Fitting a nanobody to a phage tail assembly protein

This site on a phage tail assembly protein presents three kinds of chemistry at once: an acidic loop, a helix bearing lysines, and hydrophobic side chains between them. A binder has to cover the nonpolar surface while accommodating opposite charges on either side. All structures and changes in binding described here are computed, not measured.

Target sequence: MAFVRKKTKVYPWPVEVERPSETIPGEFEKTSFTGKFARLSRSELNKFEDEDEYSALSKILVGWEDVNEEDGTPISFSKTVLKEFAEDTDFVAAVLAAFKKFYANAQVGN

Starting nanobody: QVQLVESGGGLVQAGGSLRLSCAASGYLLVAFAVGWFRQAPGKEREGVAAMEGITKRTLYADSVKGRFTISRDKGKNTVYLQMDSLKPEDTATYYCAAEVVTPGGEFGLQWGQGTQVTVSS

The two are predicted to dock like this:
Amino acid sequence: MAFVRKKTKVYPWPVEVERPSETIPGEFEKTSFTGKFARLSRSELNKFEDEDEYSALSKILVGWEDVNEEDGTPISFSKTVLKEFAEDTDFVAAVLAAFKKFYANAQVGN
Amino acid sequence: QVQLVESGGGLVQAGGSLRLSCAASGYLLVAFAVGWFRQAPGKEREGVAAMEGITKRTLYADSVKGRFTISRDKGKNTVYLQMDSLKPEDTATYYCAAEVVTPGGEFGLQWGQGTQVTVSS
């Protein structure tokens, strides 16, 4: 029987993106998608000290669902597409906030 | 539970410098934002400096830009506030704060007990 190394588990978690309304001053619009988040160890998270924003983001968010073009066509997750989305500061802020809530919820006391 | 302990406060003359330290214990500091707040007698507590955990982006109150610098230790358990060109109006109790997620799933802050900074003219 061969040894099988278990892969890092990946979990679905809601991501809410909030932007100022383009039409109603002072209001915000919310959209959401399902992010697929990696369950990282404390040591893996500590490595982010030496990484730029995109490198850290790409280790945190490893897939998604319910991300579509304007015509409703699903946008498949890839590192290339993620890099494009990472130029959107509202998107990045939403993913990081969702990850922090996911991480805190996934923390079971030692 | 993260616990936060500030140190480094004291009495200093205007134009001088101090470095405040905030030692964190327990919970992972790297991913969550940390910051410094201050409160002078009779005034509301105000934000002074903050650092986002993952992106490391910093934010400063206008009144301290160019004079104060937030940073953190390589070990990631200590946060600093370097305060240069101090003015009497910087006199306040300075508090370290760290972002936490409450049991209800919302963001909140965990506070330290504070350290006094007094700037004499």

Numbering runs sequentially along each chain and follows no antibody scheme. Target residues are labelled as such, and all others belong to the binder.

The starting nanobody is the first running best. In CDR1, Leu28 rests against target Leu45 and Tyr103. In CDR2, Ile54 meets target Leu96 and Phe99, while Arg57 pairs with target Glu53. Target Lys100 forms salt bridges with Glu52 of CDR2 and Glu99 of CDR3, and is flanked by Phe32 and Phe107. Each step modifies the running best and is compared with it.

With Val30Thr + Ala33Val + Ile54Gln installed, the nanobody is predicted to be a far inferior binder. Beforehand, Val30 touches target Asn46, Ala33 grazes target Lys100, and Ile54 covers hydrophobic surface. The variant cannot be placed reliably, so its contacts are unknown. A polar glutamine plausibly suits target Leu96 and Phe99 poorly, but the three substitutions cannot be separated.

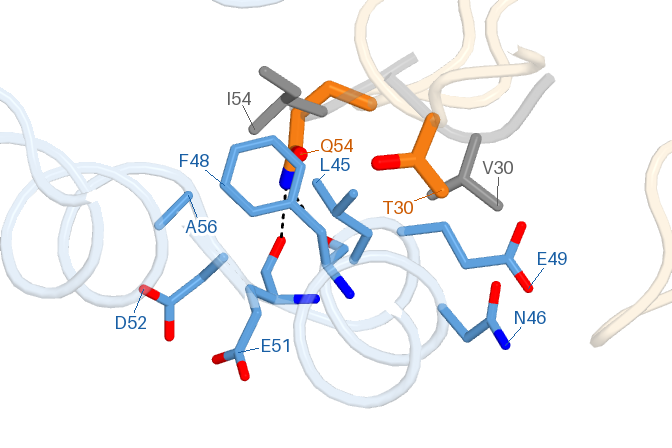
Ile54Gln and Val30Thr near target Leu45, Asn46 and Phe48, with old side chains in gray, new ones in orange and target residues in blue. Only one of the repeated predictions is pictured each time, with dashes for its possible hydrogen bonds; some don't hold up in repeat predictions, and the text doesn't count them.

Predicted effect on affinity, Phe107Trp: detrimental. Phe107, in CDR3, lies along target Ala97, Lys100 and Lys101, where the lysines' carbon chains offer nonpolar surface. The larger indole may not fit there, although no dependable model of the complex confirms this.

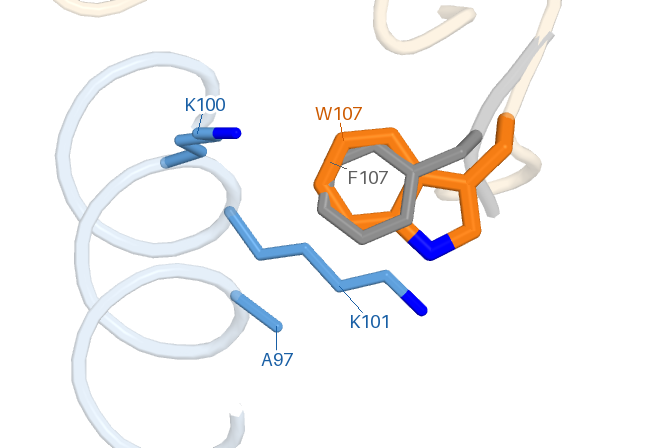
Phe107Trp beside target Ala97, Lys100 and Lys101.

Carrying Tyr27Asp + Ile54Thr + Arg57Ile, the binder is expected to attach much less firmly. Tyr27 of CDR1 only brushes target Ala104, but the other substitutions shrink a hydrophobic contact residue and remove the charge that pairs with target Glu53. Either loss could matter, and the new arrangement is unresolved.

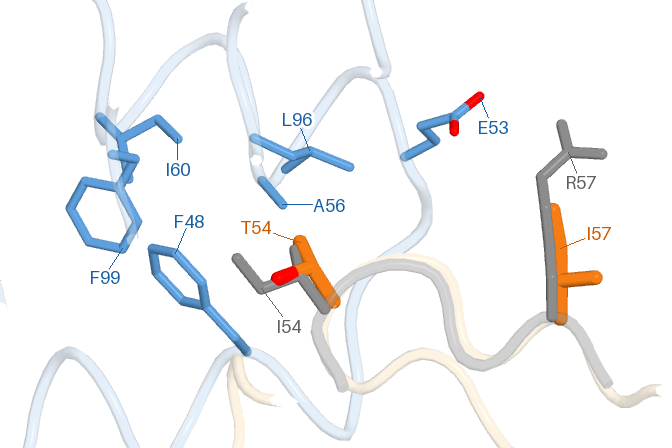
Ile54Thr and Arg57Ile among target Phe48, Glu53, Leu96 and Phe99.

With Leu28Gln + Arg57Asn + Glu99Arg installed, the design is predicted to be far inferior, and no trustworthy binding geometry emerges. Leu28 turns polar and Arg57 loses its charge. Glu99, a partner of target Lys100, becomes positive, so repulsion is one reasonable suspect among several.

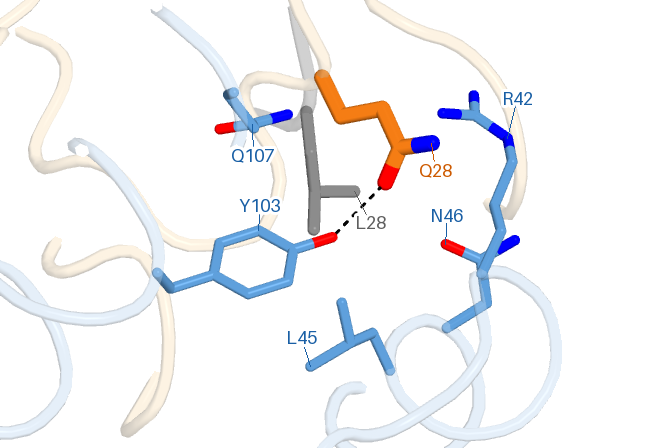
Leu28Gln near target Arg42, Leu45 and Tyr103.

Expected effect on affinity, Leu28Ile + Ala31Tyr + Gly105Arg: detrimental. Ala31 in CDR1 and Gly105 in CDR3 sit just within reach of target Lys100 and Lys101, respectively. Large replacements could crowd that helix, and arginine brings like charges together. With the variant's placement uncertain, both ideas remain conjecture.

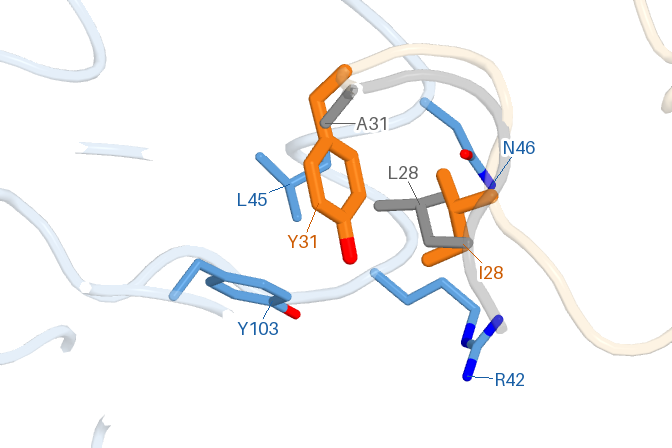
Leu28Ile and Ala31Tyr near target Arg42, Leu45, Asn46 and Tyr103.

Carrying Leu28Phe + Thr55Ala + Arg57Lys, the binder is predicted to attach about as firmly as before. Phe28 leaves the leucine's partners for target Arg42. In CDR2, Ala55 still touches target Glu53, but Lys57 does not keep the salt bridge to it. Lys56 loses its hydrogen bonds to the target backbone while Ile54 gains target Phe48 and Ala31 gains target Tyr103, so losses and gains may cancel.

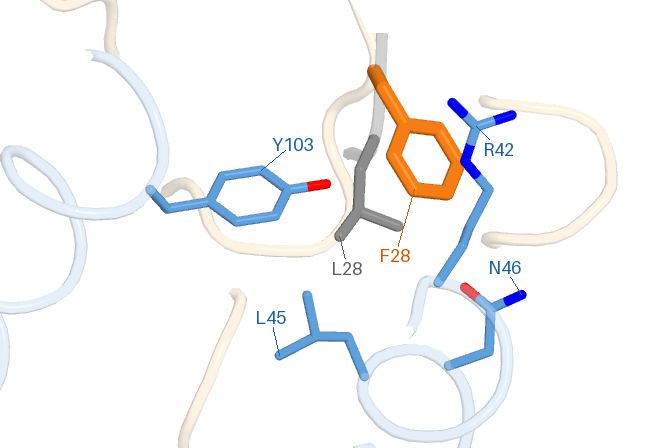
Leu28Phe beside target Arg42, Leu45 and Tyr103.

With Tyr27Leu installed, the nanobody is modelled as an equivalent binder. The tyrosine's faint contact with target Ala104 disappears, and leucine finds no lasting partner. Additions elsewhere, including a hydrogen bond from Lys56 to the backbone of target Glu49, bring no clear benefit. The aromatic ring appears dispensable.

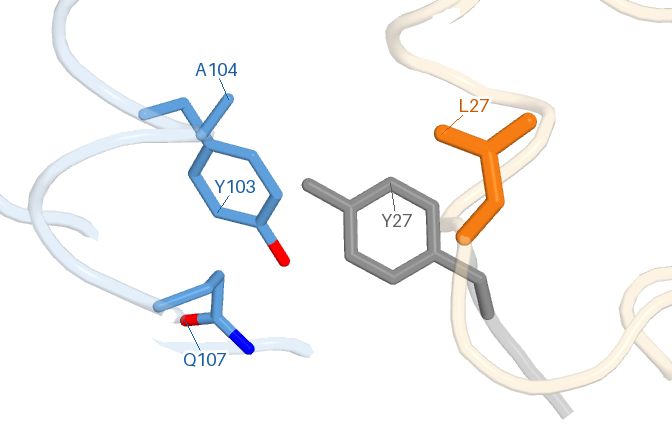
Tyr27Leu with target Tyr103, Ala104 and Gln107.

Computed effect on affinity, Glu99Trp: detrimental. Glutamate both lies against target Lys100 and pairs with its charge, whereas tryptophan makes no sustained target contact. CDR1 also rearranges its contacts, with Val30 leaving target Asn46. The simplest inference is that a lysine surrounded by binder residues benefits from this acidic partner.

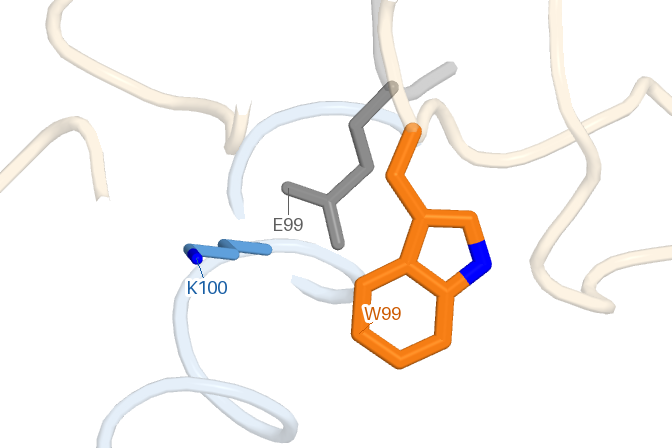
Glu99Trp with target Lys100.

Carrying Val30Leu, the binder is expected to attach with about equal firmness. Leucine meets target Asn46 just as valine does, so the extra carbon reaches no new partner. Nearby Leu28 loses target Leu45 and Tyr103 at no evident cost, suggesting that those contacts contribute little.

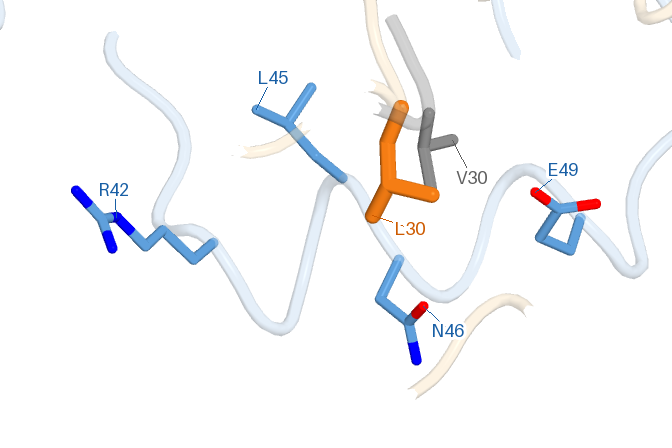
Val30Leu near target Arg42, Leu45, Asn46 and Glu49.

With Leu28Pro installed, the design is predicted to be an equivalent binder. Proline keeps target Tyr103 and exchanges target Leu45 for target Arg42, while Phe32 also reaches that tyrosine. Proline restricts the backbone and lacks an amide hydrogen, and this part of CDR1 apparently tolerates both features.

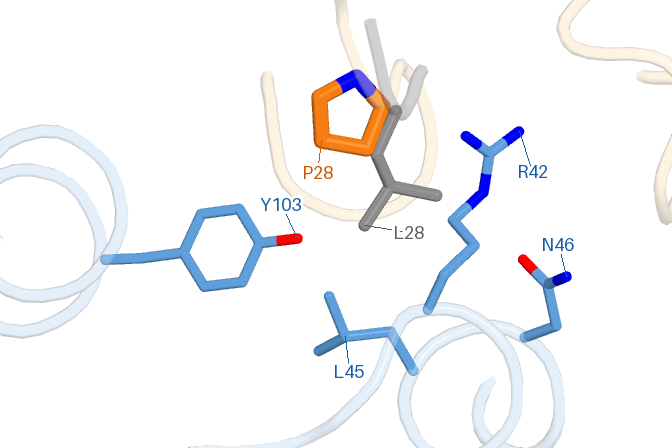
Leu28Pro beside target Arg42, Leu45 and Tyr103.

Predicted effect on affinity, Tyr27Phe: detrimental. Phenylalanine loses the light touch on target Ala104, and farther away Glu99 loses its salt bridge to target Lys100. That loss may outweigh the packing gained elsewhere, but the local contacts do not explain it. The missing hydroxyl is an insufficient reason, since the tolerated leucine lacks one too.

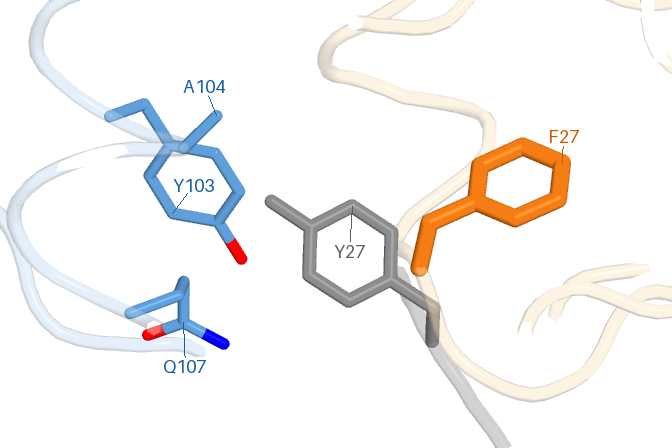
Tyr27Phe with target Tyr103, Ala104 and Gln107.

Carrying Leu28Ser, the binder is computed to attach about as firmly as the running best. The small, polar serine only skims target Arg42, Leu45 and Asn46, giving up the leucine's close packing. Phe32 picks up target Tyr103, which may compensate.

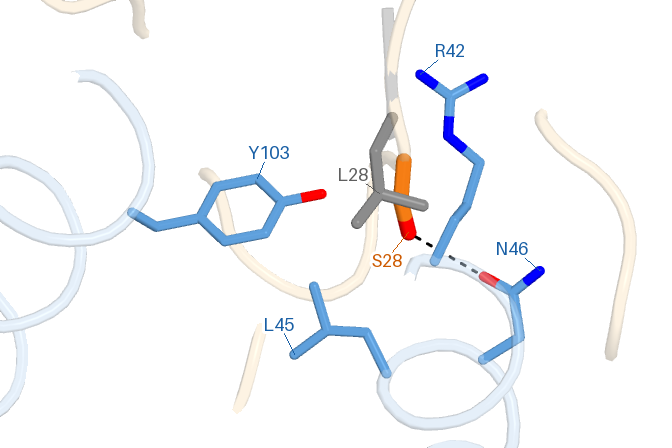
Leu28Ser near target Arg42, Leu45, Asn46 and Tyr103.

With Leu28Ala installed, the nanobody is again predicted to be equivalent. Alanine makes only glancing contact with target Arg42 and Tyr103, and Phe32 once more reaches the tyrosine. Leu28 thus looks like a hydrophobic anchor yet seems readily replaceable. The starting design remains the running best.

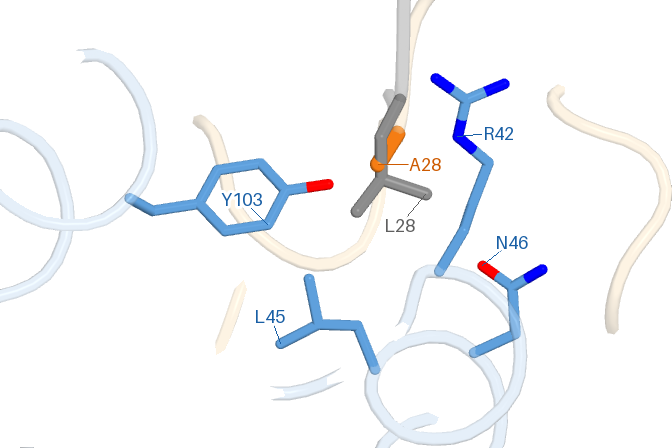
Leu28Ala near target Arg42, Leu45 and Tyr103.

Expected effect on affinity, Phe32Tyr + Arg57Lys + Phe107Leu: beneficial. All three substitutions enter the running best. Tyr32 stays against target Lys100, and Leu107 retains target Ala97 and Lys100. Position 57 moves from target Glu53 to target Asp50 and Glu51, Thr55 gains a backbone hydrogen bond with target Glu51, and Ile54 adds target Phe48 and Lys100, while Leu28 lets go. A better seating of CDR2 may explain the gain, but no single substitution can be credited.

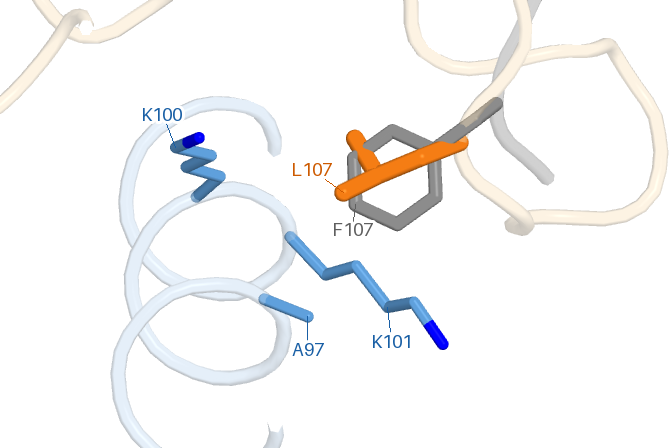
Phe107Leu beside target Ala97, Lys100 and Lys101.

Carrying Thr55Ser, the binder is predicted to attach far less firmly. In the running best, Thr55 forms backbone-to-backbone hydrogen bonds with target Asp50 and Glu51 and nestles against target Glu51 and Ala56. Serine instead touches target Glu53, and Ile54 loses target Phe48, Phe99 and Lys100. Only a methyl group is removed, but threonine's branching may hold CDR2 in its new seat. Alanine was tolerated here in an earlier combination, before that arrangement existed.

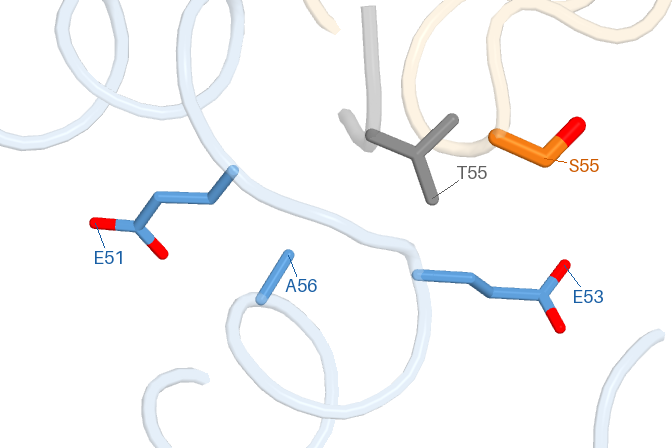
Thr55Ser near target Glu51, Glu53 and Ala56.

With Tyr32Met installed, the nanobody is predicted to be a superior binder, and it becomes the running best. Methionine lies against target Lys100 as tyrosine does, with no contacts gained or lost elsewhere. A flexible side chain might follow the lysine's carbon chain more closely than a ring, but the contacts alone do not explain the gain.

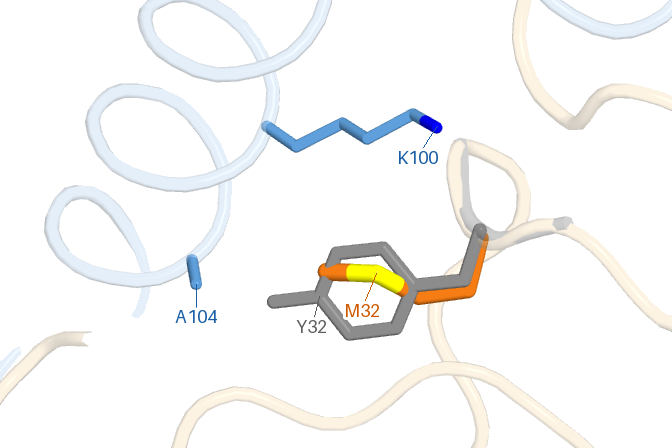
Tyr32Met beside target Lys100 and Ala104.

Computed effect on affinity, Val30Ala + Thr55Asn + Lys57Tyr: strongly detrimental. In the running best, Val30 now meets target Arg42, Leu45 and Tyr103, and Lys57 forms a salt bridge with target Asp50. These substitutions trim the valine, remove the charge and replace the threonine bonded to the acidic loop. Any could contribute, and the variant's fit is too uncertain to say which.

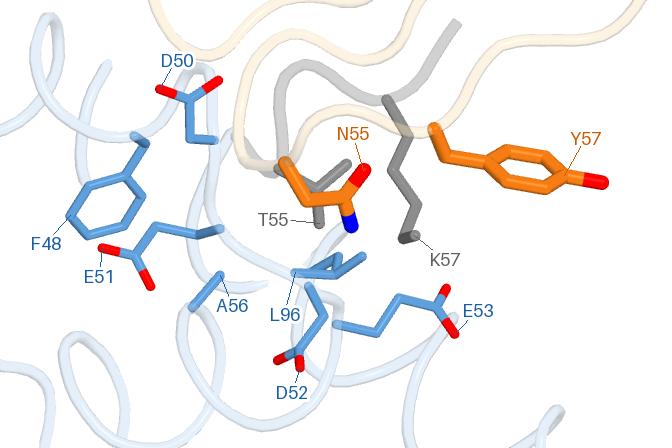
Thr55Asn and Lys57Tyr near target Asp50, Glu51, Asp52 and Glu53.

Carrying Thr55Ser + Lys57Arg + Val101Met, the binder is expected to attach much less firmly. It shifts on the target, with Ser55 and Arg57 both leaving the acidic loop for target Glu53. In CDR3, Met101 keeps target Ala104 and adds target Asn105, but Leu29 of CDR1 loses target Ala104 and Gln107. Thr55Ser was damaging alone and may suffice here, despite the arginine's new salt bridge.

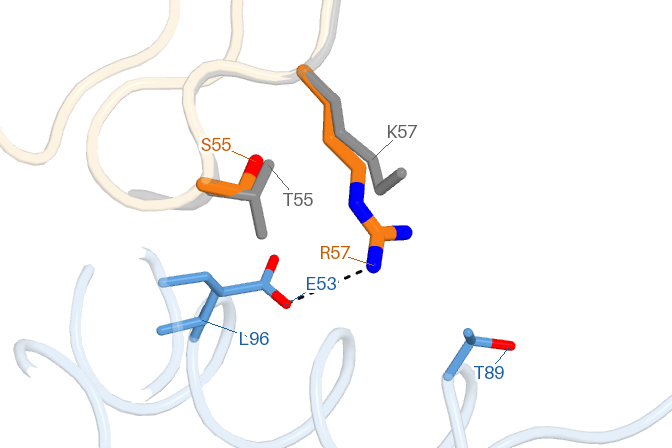
Thr55Ser and Lys57Arg near target Glu53, Thr89 and Leu96, with the old binder laid onto the new pose.

With Gly105Glu installed, the design is predicted to be equivalent, and the running best is unchanged. Where glycine only grazes target Lys101, glutamate makes a backbone hydrogen bond to it and another hydrogen bond to target Asn105. Neighbouring Glu106, however, loses its salt bridge to that lysine, so the exchange plausibly comes out even.

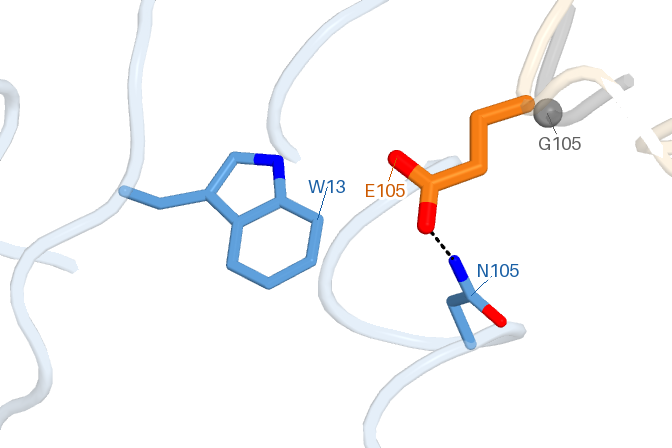
Gly105Glu with target Trp13 and Asn105.

The best design overall differs from the start by Phe32Met + Arg57Lys + Phe107Leu. It is predicted to bind far better than the starting nanobody, with moderate confidence in the modelled interface.

Final sequence: QVQLVESGGGLVQAGGSLRLSCAASGYLLVAMAVGWFRQAPGKEREGVAAMEGITKKTLYADSVKGRFTISRDKGKNTVYLQMDSLKPEDTATYYCAAEVVTPGGELGLQWGQGTQVTVSS

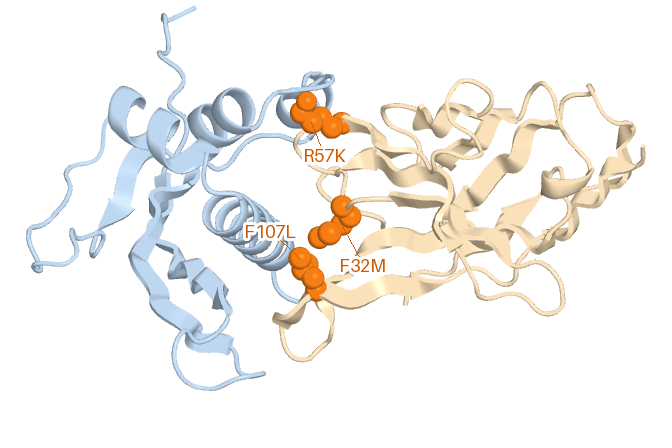
The whole final complex, with the target in pale blue, the binder in pale orange and side chains that differ from the start as orange spheres.

Along the target's lysine-bearing helix, the predictions favor acidic partners together with flexible nonpolar packing. Glu52 and Glu99 pair with target Lys100, and Glu106 with target Lys101, while Met32 and Leu107 lie against the same stretch. Methionine's advantage over tyrosine is seen in isolation, whereas leucine is supported only in combination, and the roles of Glu52 and Glu106 rest on modelled contacts alone. Tryptophan is disfavored at both 99 and 107.

In CDR2, the predictions favor a hydrophobic Ile54 against target Phe48, Leu96 and Phe99, a branched Thr55 whose backbone bonds to the acidic loop, and a positive Lys57 beside target Asp50. Serine at 55 is the clearest thing to avoid, and polar replacements at 54 and uncharged ones at 57 also fare badly, though only ever in combinations. In CDR1, the nonpolar Leu29, Val30 and Ala31 cover target Tyr103, while in the starting design position 28 accepts varied side chains and phenylalanine at 27 is disfavored. Above all, the predictions favor a binder that keeps CDR2 seated against the acidic loop and gives target Lys100 both nonpolar cover and a countercharge.